The target is valyl-tRNA synthetase from Pseudomonas, possibly a single domain of it.

Target sequence: MRFNYVALAMLALISMAPSAQAKGLNKQQIEMCRWGSDIARSAQHSKLSGTTLWRARENLKARKYPRAWMPKMALGITEQTYASRSRLQPASVKKTYYDGCIRHEQARQHLGRR

Starting binder sequence: NEREEEILELFKDDDPEEAAFIMEMNAFFARALLAANGDGDDDDDEELKELARIYYEVYLLVSSQ

A model of the two together, with the target as the first chain:
Amino acid sequence: MRFNYVALAMLALISMAPSAQAKGLNKQQIEMCRWGSDIARSAQHSKLSGTTLWRARENLKARKYPRAWMPKMALGITEQTYASRSRLQPASVKKTYYDGCIRHEQARQHLGRR
Amino acid sequence: NEREEEILELFKDDDPEEAAFIMEMNAFFARALLAANGDGDDDDDEELKELARIYYEVYLLVSSQ
């Protein structure tokens, strides 16, 4: 029998296989982040304008949504915005949400393509 | 724990993967807001910190299904 144990030192030959790079986010991911950021802006505006959290929640529940996840996301965003003591401009809160959302989606895509 | 149950109840009819995503995003948003608030620590953002903790714990629970 032959015992030619080749030095397998070389897995280094290197994946010619393309690194499956995460491209940018797909359209649905970006649209979700944009939509959530607008909710965050509206919630901060309402808070700074003196609208109670209870009324803000009722207003959100009265809206129509094209997708079942949207009202629940909107309620969560609004509750957190009101729980913050922040007096940031609404546009700044919108940016805070959008940037966090984009980074999170990119991390998920990098790990699991979802 | 009571808040955790309340939040779980809101999502009990949802696709678990969608609920987990919503919870994970809310936890990120809470942390991002805490960071953006930087100053003003005299009045702690205790309610926001609690929400961030709850959303993350619910996310873990829902994701284990």

Every structure and outcome here reflects a model's prediction of the interface, not a laboratory measurement.

## Trial 1

The binder received glutamate in place of Asp14, phenylalanine in place of Glu18 and tyrosine in place of Ile22. Asp14 had formed a salt bridge with target Lys72, Glu18 had touched target Trp69, and Ile22 had rested on target Trp69 and Met73. The variant scored below the parent sequence, here the starting design. The salt bridge survived, but Tyr22 traded Trp69 for Lys72. Two added rings may have crowded this patch.

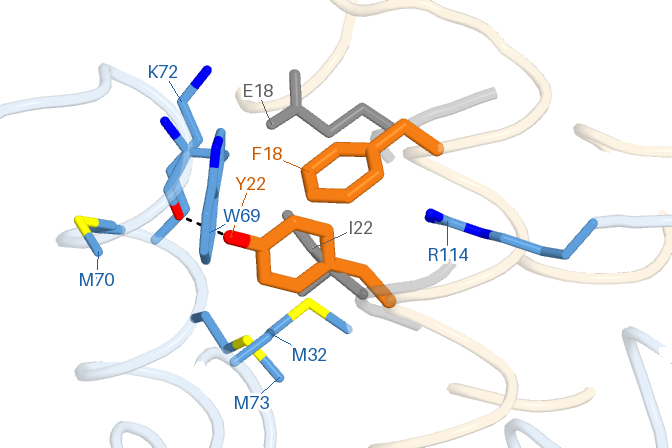
Tyrosine at binder position 22 and phenylalanine at 18 near target Trp69, Lys72 and Met73, with old side chains gray, new ones orange and target residues blue. These views use one predicted model apiece and draw its polar contacts as dashes; the text counts only contacts that most of the models share.

## Trial 2

Phenylalanine was tried in place of Leu48, which lay in the binder's third helix against target Gln80, Ala83 and Ser84. It scored below the parent sequence, and the binder could not be placed reliably. The ring was perhaps too bulky.

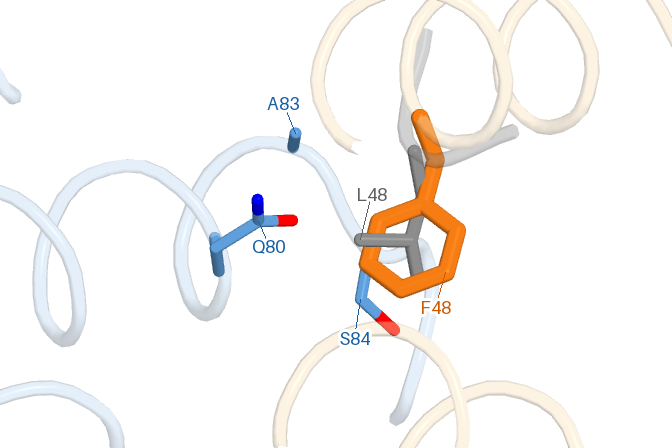
Phenylalanine in place of binder Leu48, beside target Gln80, Ala83 and Ser84.

## Trial 3

This trial put leucine in place of binder Phe29, tryptophan in place of Asp45 and glutamine in place of Tyr55. From the second helix, Phe29 had reached target Ala40, Ile77, Gln80 and Tyr97. Asp45 had hydrogen-bonded to the backbone of target Arg85, and Tyr55 had touched target Gln80. The result scored far below the parent sequence, with an uncertain binding mode. Leucine may have underfilled the largely hydrophobic pocket, though any of the mutations could have contributed.

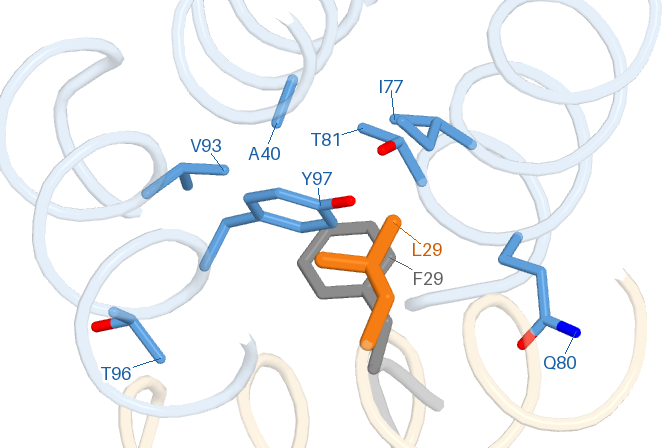
Leucine in place of binder Phe29, among target Ala40, Ile77, Gln80 and Tyr97.

## Trial 4

In the binder's first helix, phenylalanine went in place of Leu10, whose backbone hydrogen-bonded to target Lys72. The variant scored level with the parent sequence, which was retained. The ring added contact with target Lys72 and Leu75 to no evident benefit, while the backbone bond persisted.

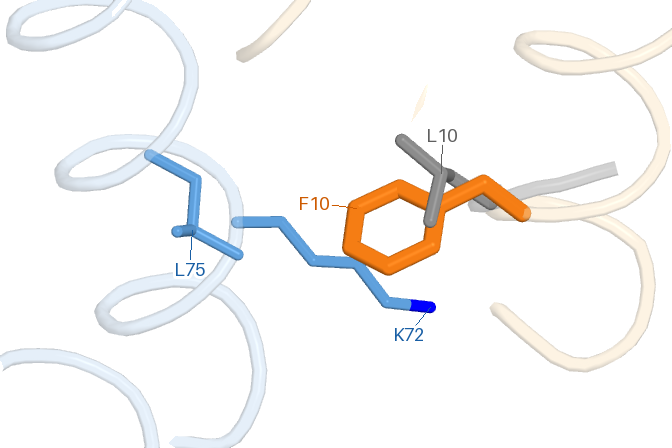
Phenylalanine in place of binder Leu10, near target Lys72 and Leu75.

## Trial 5

The binder took aspartate in place of both Glu24 and Phe29, and valine in place of Leu33. Glu24 had hydrogen-bonded to target His104, Phe29 had occupied the pocket, and Leu33 had grazed the target around Thr81 and Val93. Together they scored far below the parent sequence, and no dependable pose emerged. Burying a charge beside target Ile77 and Tyr97 was a plausible cost, but was not tested alone.

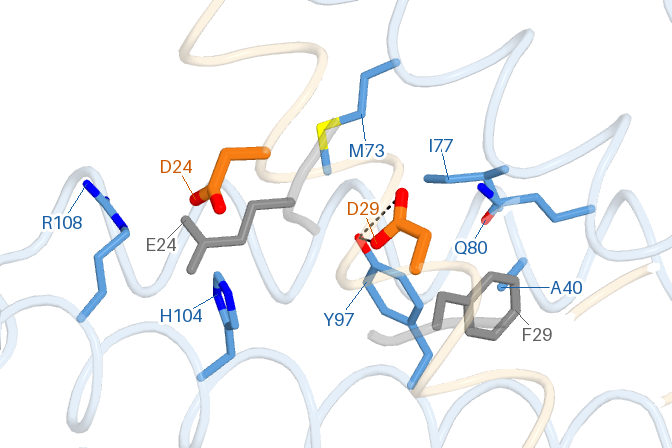
Aspartates at binder positions 29 and 24, with target Ile77, Tyr97 and His104.

## Trial 6

The binder mutations were aspartate in place of Asn37, glutamate in place of Asp45 and phenylalanine in place of Tyr55. The old residues had hydrogen-bonded to target Ser84 and Ser86, bonded to the target Arg85 backbone, and touched target Gln80, respectively. The variant scored below the parent sequence, with its placement in doubt. Even these conservative changes may have upset the hydrogen bonds to the target loop, which depend on reach and donor groups.

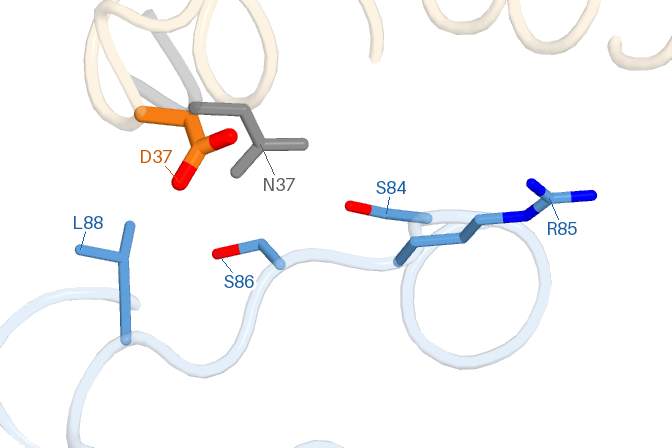
Aspartate in place of binder Asn37, beside target Ser84, Arg85 and Ser86.

## Trial 7

Methionine was introduced in place of binder Phe29, the ring against target Ile77 and Tyr97. This single mutation scored below the parent sequence and left the pose unresolved. Hydrophobicity alone seemed insufficient, suggesting that the pocket preferred a flat, rigid ring.

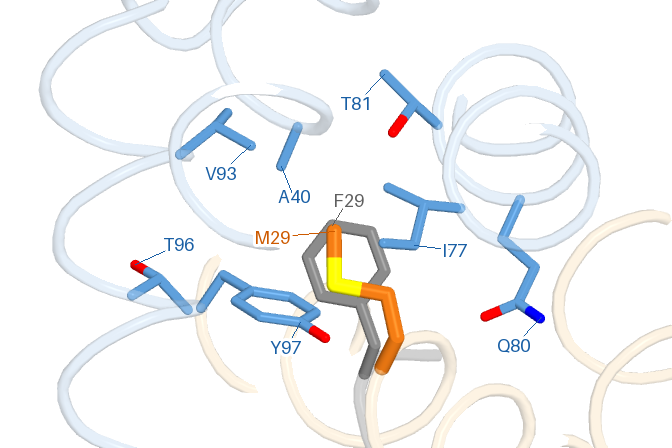
Methionine in place of binder Phe29, among target Ala40, Ile77, Gln80 and Tyr97.

## Trial 8

With isoleucine in place of Glu47, a third-helix binder residue touching target Ala83, the design scored below the parent sequence. Isoleucine kept that contact, so the contacts did not explain the drop.

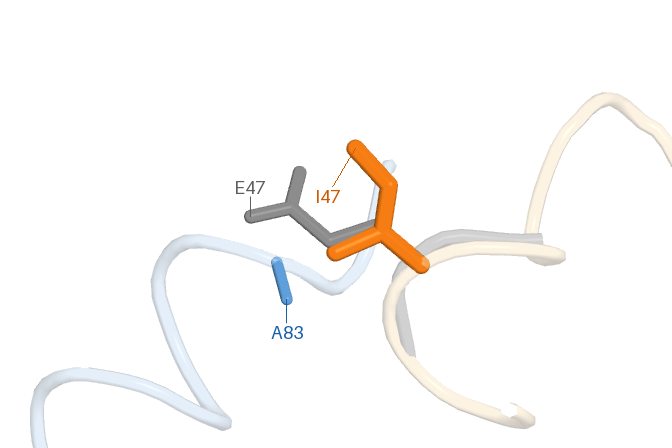
Isoleucine in place of binder Glu47, next to target Ala83.

## Trial 9

The binder was given arginine in place of Glu17, leucine in place of Ile22 and tyrosine in place of Leu51. These had contacted target Arg114 (through a salt bridge), Trp69 and Met73, and Gln80, respectively. The combination scored below the parent sequence. Arg17 found no stable partner, Leu22 left Trp69 for Lys72, and Tyr51 moved to target Glu79 and Ala83. The charge reversal or reduced coverage of Trp69 may have been responsible.

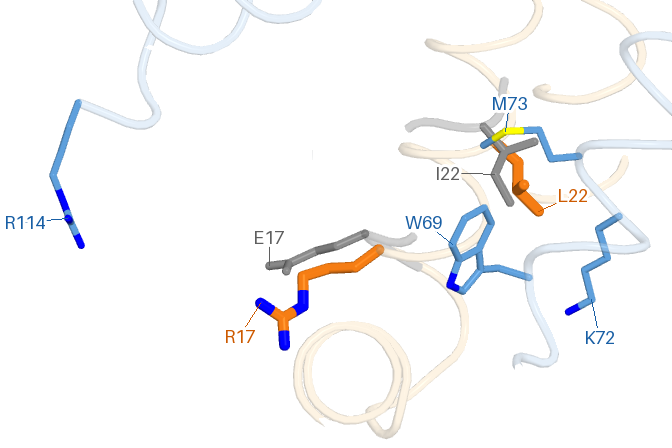
Leucine at binder position 22 and arginine at 17, with target Trp69, Lys72, Met73 and Arg114.

## Trial 10

Asparagine was tried in place of Phe28, which leaned from the binder's second helix onto target His104. It scored above the parent sequence and was carried forward. Asn28 kept that contact and hydrogen-bonded to the backbone of target Gly100, while binder Phe21 gained target Trp69 and lost Arg108. A small polar group apparently suited this spot better than a ring.

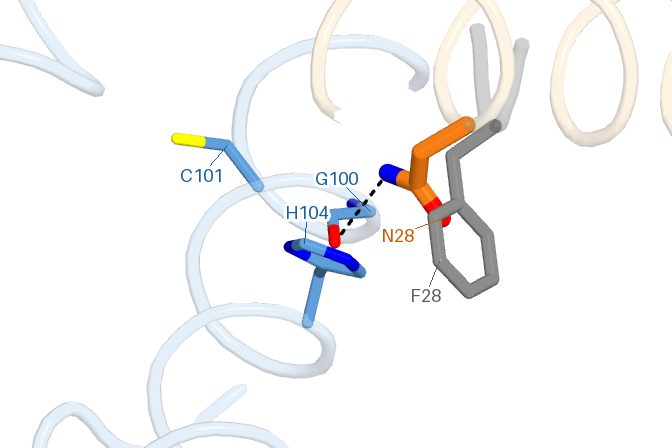
Asparagine in place of binder Phe28, near target Gly100 and His104.

## Trial 11

Glycine went in place of binder Met25 and leucine in place of Asn26. Met25 had touched target Met32, Met73, Cys101 and His104, while Asn26 had lain on target Gly76 and hydrogen-bonded to Ile77 and Gln80. The pair scored far above the parent sequence and replaced it. Gly25 made no lasting contact, but Leu26 spread across target Met73, Gly76, Ile77 and Gln80. Binder Asn28 shifted its hydrogen bond to target His104. Leucine plausibly matched this nonpolar helix face, with glycine making room, although their effects were not separated.

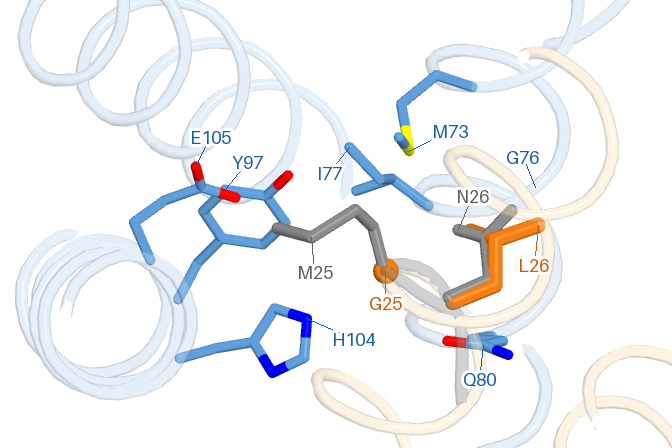
Leucine at binder position 26 and glycine at 25, with target Met73, Gly76, Ile77 and Gln80.

## Trial 12

This trial combined arginine in place of binder Ala36, which skimmed target Leu88 and Thr96, with glycine in place of Leu51, which rested on target Gln80. It scored far below the parent sequence. Arg36 reached Leu88 and hydrogen-bonded to Thr96, but Gly51 lost contact, and the backbone bonds of binder Leu10 and Ala30 disappeared. Glycine may have loosened the third helix, or arginine may have displaced the binder.

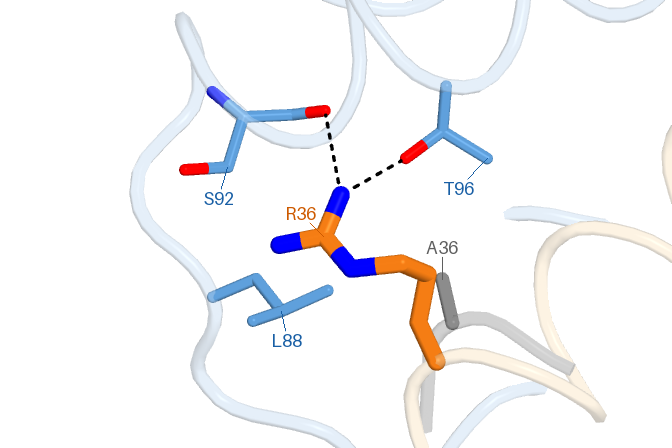
Arginine in place of binder Ala36, near target Leu88, Ser92 and Thr96.

## Trial 13

Binder Ala27 only brushed target Gln80. Glutamine in place of this alanine scored below the parent sequence. It added no contact, while binder Ala30 lost its bond to Gln80 and Leu33 left target Ser84, hinting at a small shift of the helix.

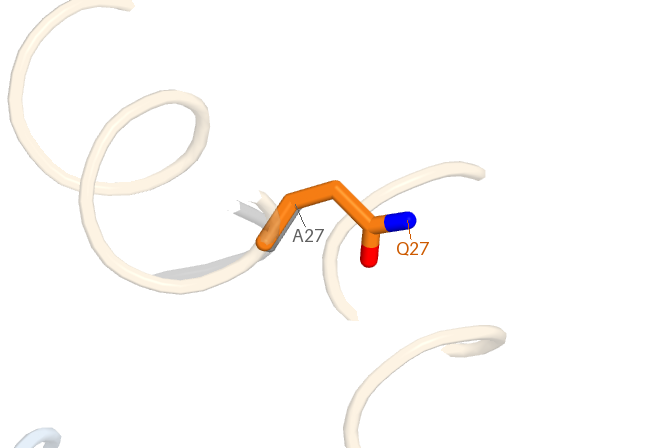
Glutamine in place of binder Ala27, with no target residue near enough to draw.

## Trial 14

The binder received tyrosine in place of both Phe21 and Phe29, and valine in place of Ile22. Phe21 and Ile22 had covered target Trp69 and Met73, and Phe29 had filled the pocket at target Ile77 and Tyr97. Scoring above the parent sequence, this variant became the new one. Tyr29 stayed in the pocket and hydrogen-bonded to target Thr81, Tyr21 and Val22 still covered Trp69 and Met73, and binder Glu18 gained a salt bridge to target Arg67. The new polar contacts may have helped, but no mutation could be credited alone.

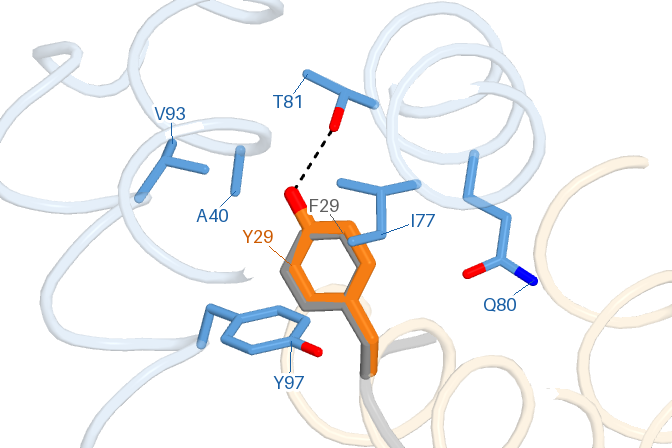
Tyrosine in place of binder Phe29, among target Ile77, Gln80, Thr81 and Tyr97.

## Trial 15

Glutamine was put in place of binder Leu26, phenylalanine in place of Tyr29 and leucine in place of Asp45. Leu26 had covered target Gly76, Ile77 and Gln80, while Tyr29 and Asp45 had hydrogen-bonded to target Thr81 and Arg85, respectively. The design scored below the parent sequence. Gln26 bonded to Gln80 and the backbones of target Met73 and Ile77, but the Thr81 and Arg85 bonds vanished, as did that from binder Asn37 to target Ser84. These losses probably outweighed the gains.

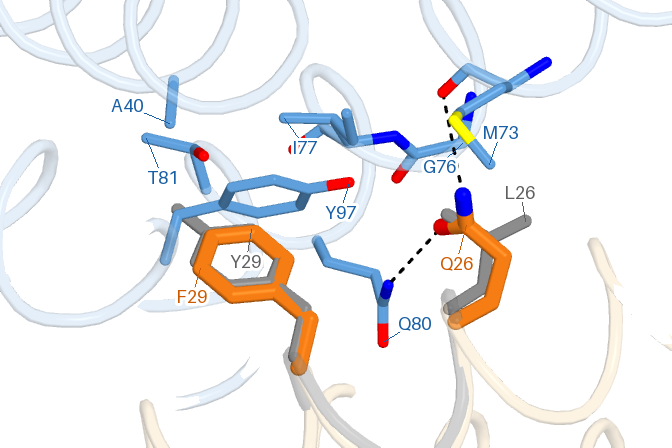
Phenylalanine at binder position 29 and glutamine at 26, with target Met73, Ile77, Gln80 and Thr81.

## Trial 16

The binder took asparagine in place of Leu33 and serine in place of Ala36, both only lightly touching the target around Thr96. The pair scored far below the parent sequence. Neither formed a hydrogen bond, and binder Leu26, Tyr29 and Asn37 lost target Gln80, Ala40 and Ser86, respectively. The nonpolar originals may have stabilized the helix or shielded the pocket's rim.

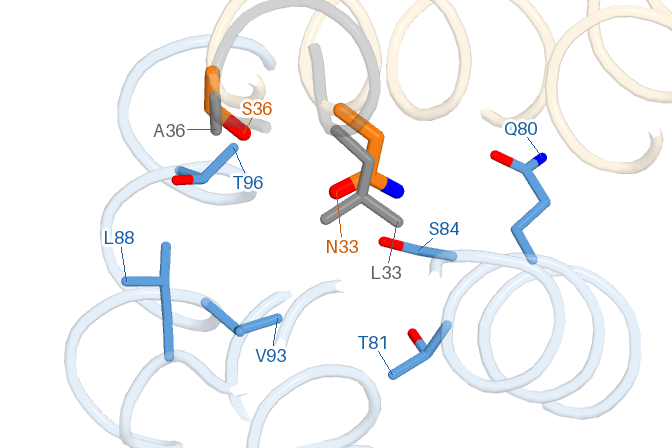
Asparagine at binder position 33 and serine at 36, near target Leu88, Val93 and Thr96.

## Trial 17

The binder mutations were methionine in place of Gly25, glutamine in place of Leu26 and alanine in place of Ser63. Gly25 had grazed target Met73, Leu26 had covered target Gly76, Ile77 and Gln80, and Ser63 had no steady partner. The variant scored on a par with the parent sequence, which was kept. Met25 touched target Met73, Cys101 and His104, and Gln26 made the same hydrogen bonds as in trial 15. Methionine with glutamine thus appeared to be a comparable alternative to glycine with leucine.

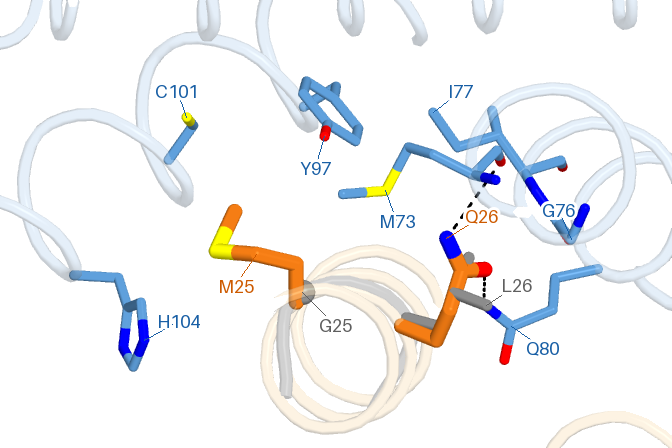
Glutamine at binder position 26 and methionine at 25, with target Met73, Ile77, Gln80 and His104.

## What the predictions favored

The best design came from trial 14 and carried Tyr21, Val22, Gly25, Leu26, Asn28 and Tyr29. It scored far above the starting design, with a confidently predicted interface.

Final binder sequence: NEREEEILELFKDDDPEEAAYVMEGLANYARALLAANGDGDDDDDEELKELARIYYEVYLLVSSQ

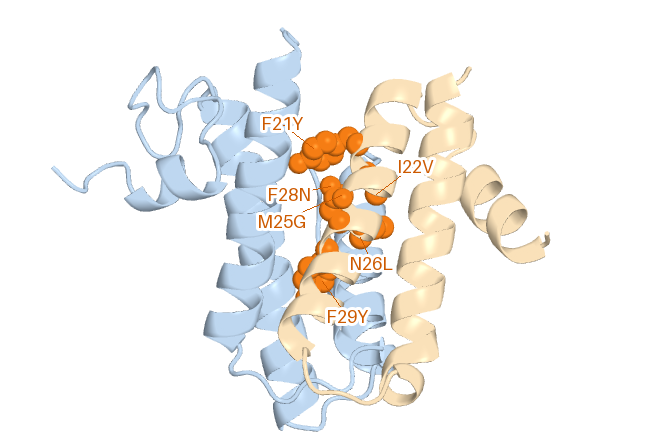
The final complex, with the target pale blue, the binder pale orange and side chains differing from the start as orange spheres.

The predictions favored an aromatic ring at binder position 29, in the pocket of target Ala40, Ile77, Gln80 and Tyr97, with tyrosine also reaching Thr81. Beside it, they favored leucine at 26 with glycine at 25, or equally glutamine with methionine. An aromatic residue at 21 and a compact branched one at 22 covered target Trp69 and Met73, and asparagine was preferred to phenylalanine at 28.

Around this core, the best design kept binder Asp14 and Glu18 opposite target Lys72 and Arg67, Glu24 at target His104, Asn37 and Asp45 on the target's Ser84–Ser86 loop, and Leu48 and Leu51 on target Gln80. The single mutations argued against methionine at binder position 29, phenylalanine at 48, isoleucine at 47 and glutamine at 27. Combined mutations argued less directly against other nonaromatic residues at 29, polar residues at 33 and 36, glycine at 51 and any disturbance of the hydrogen bonds to the loop.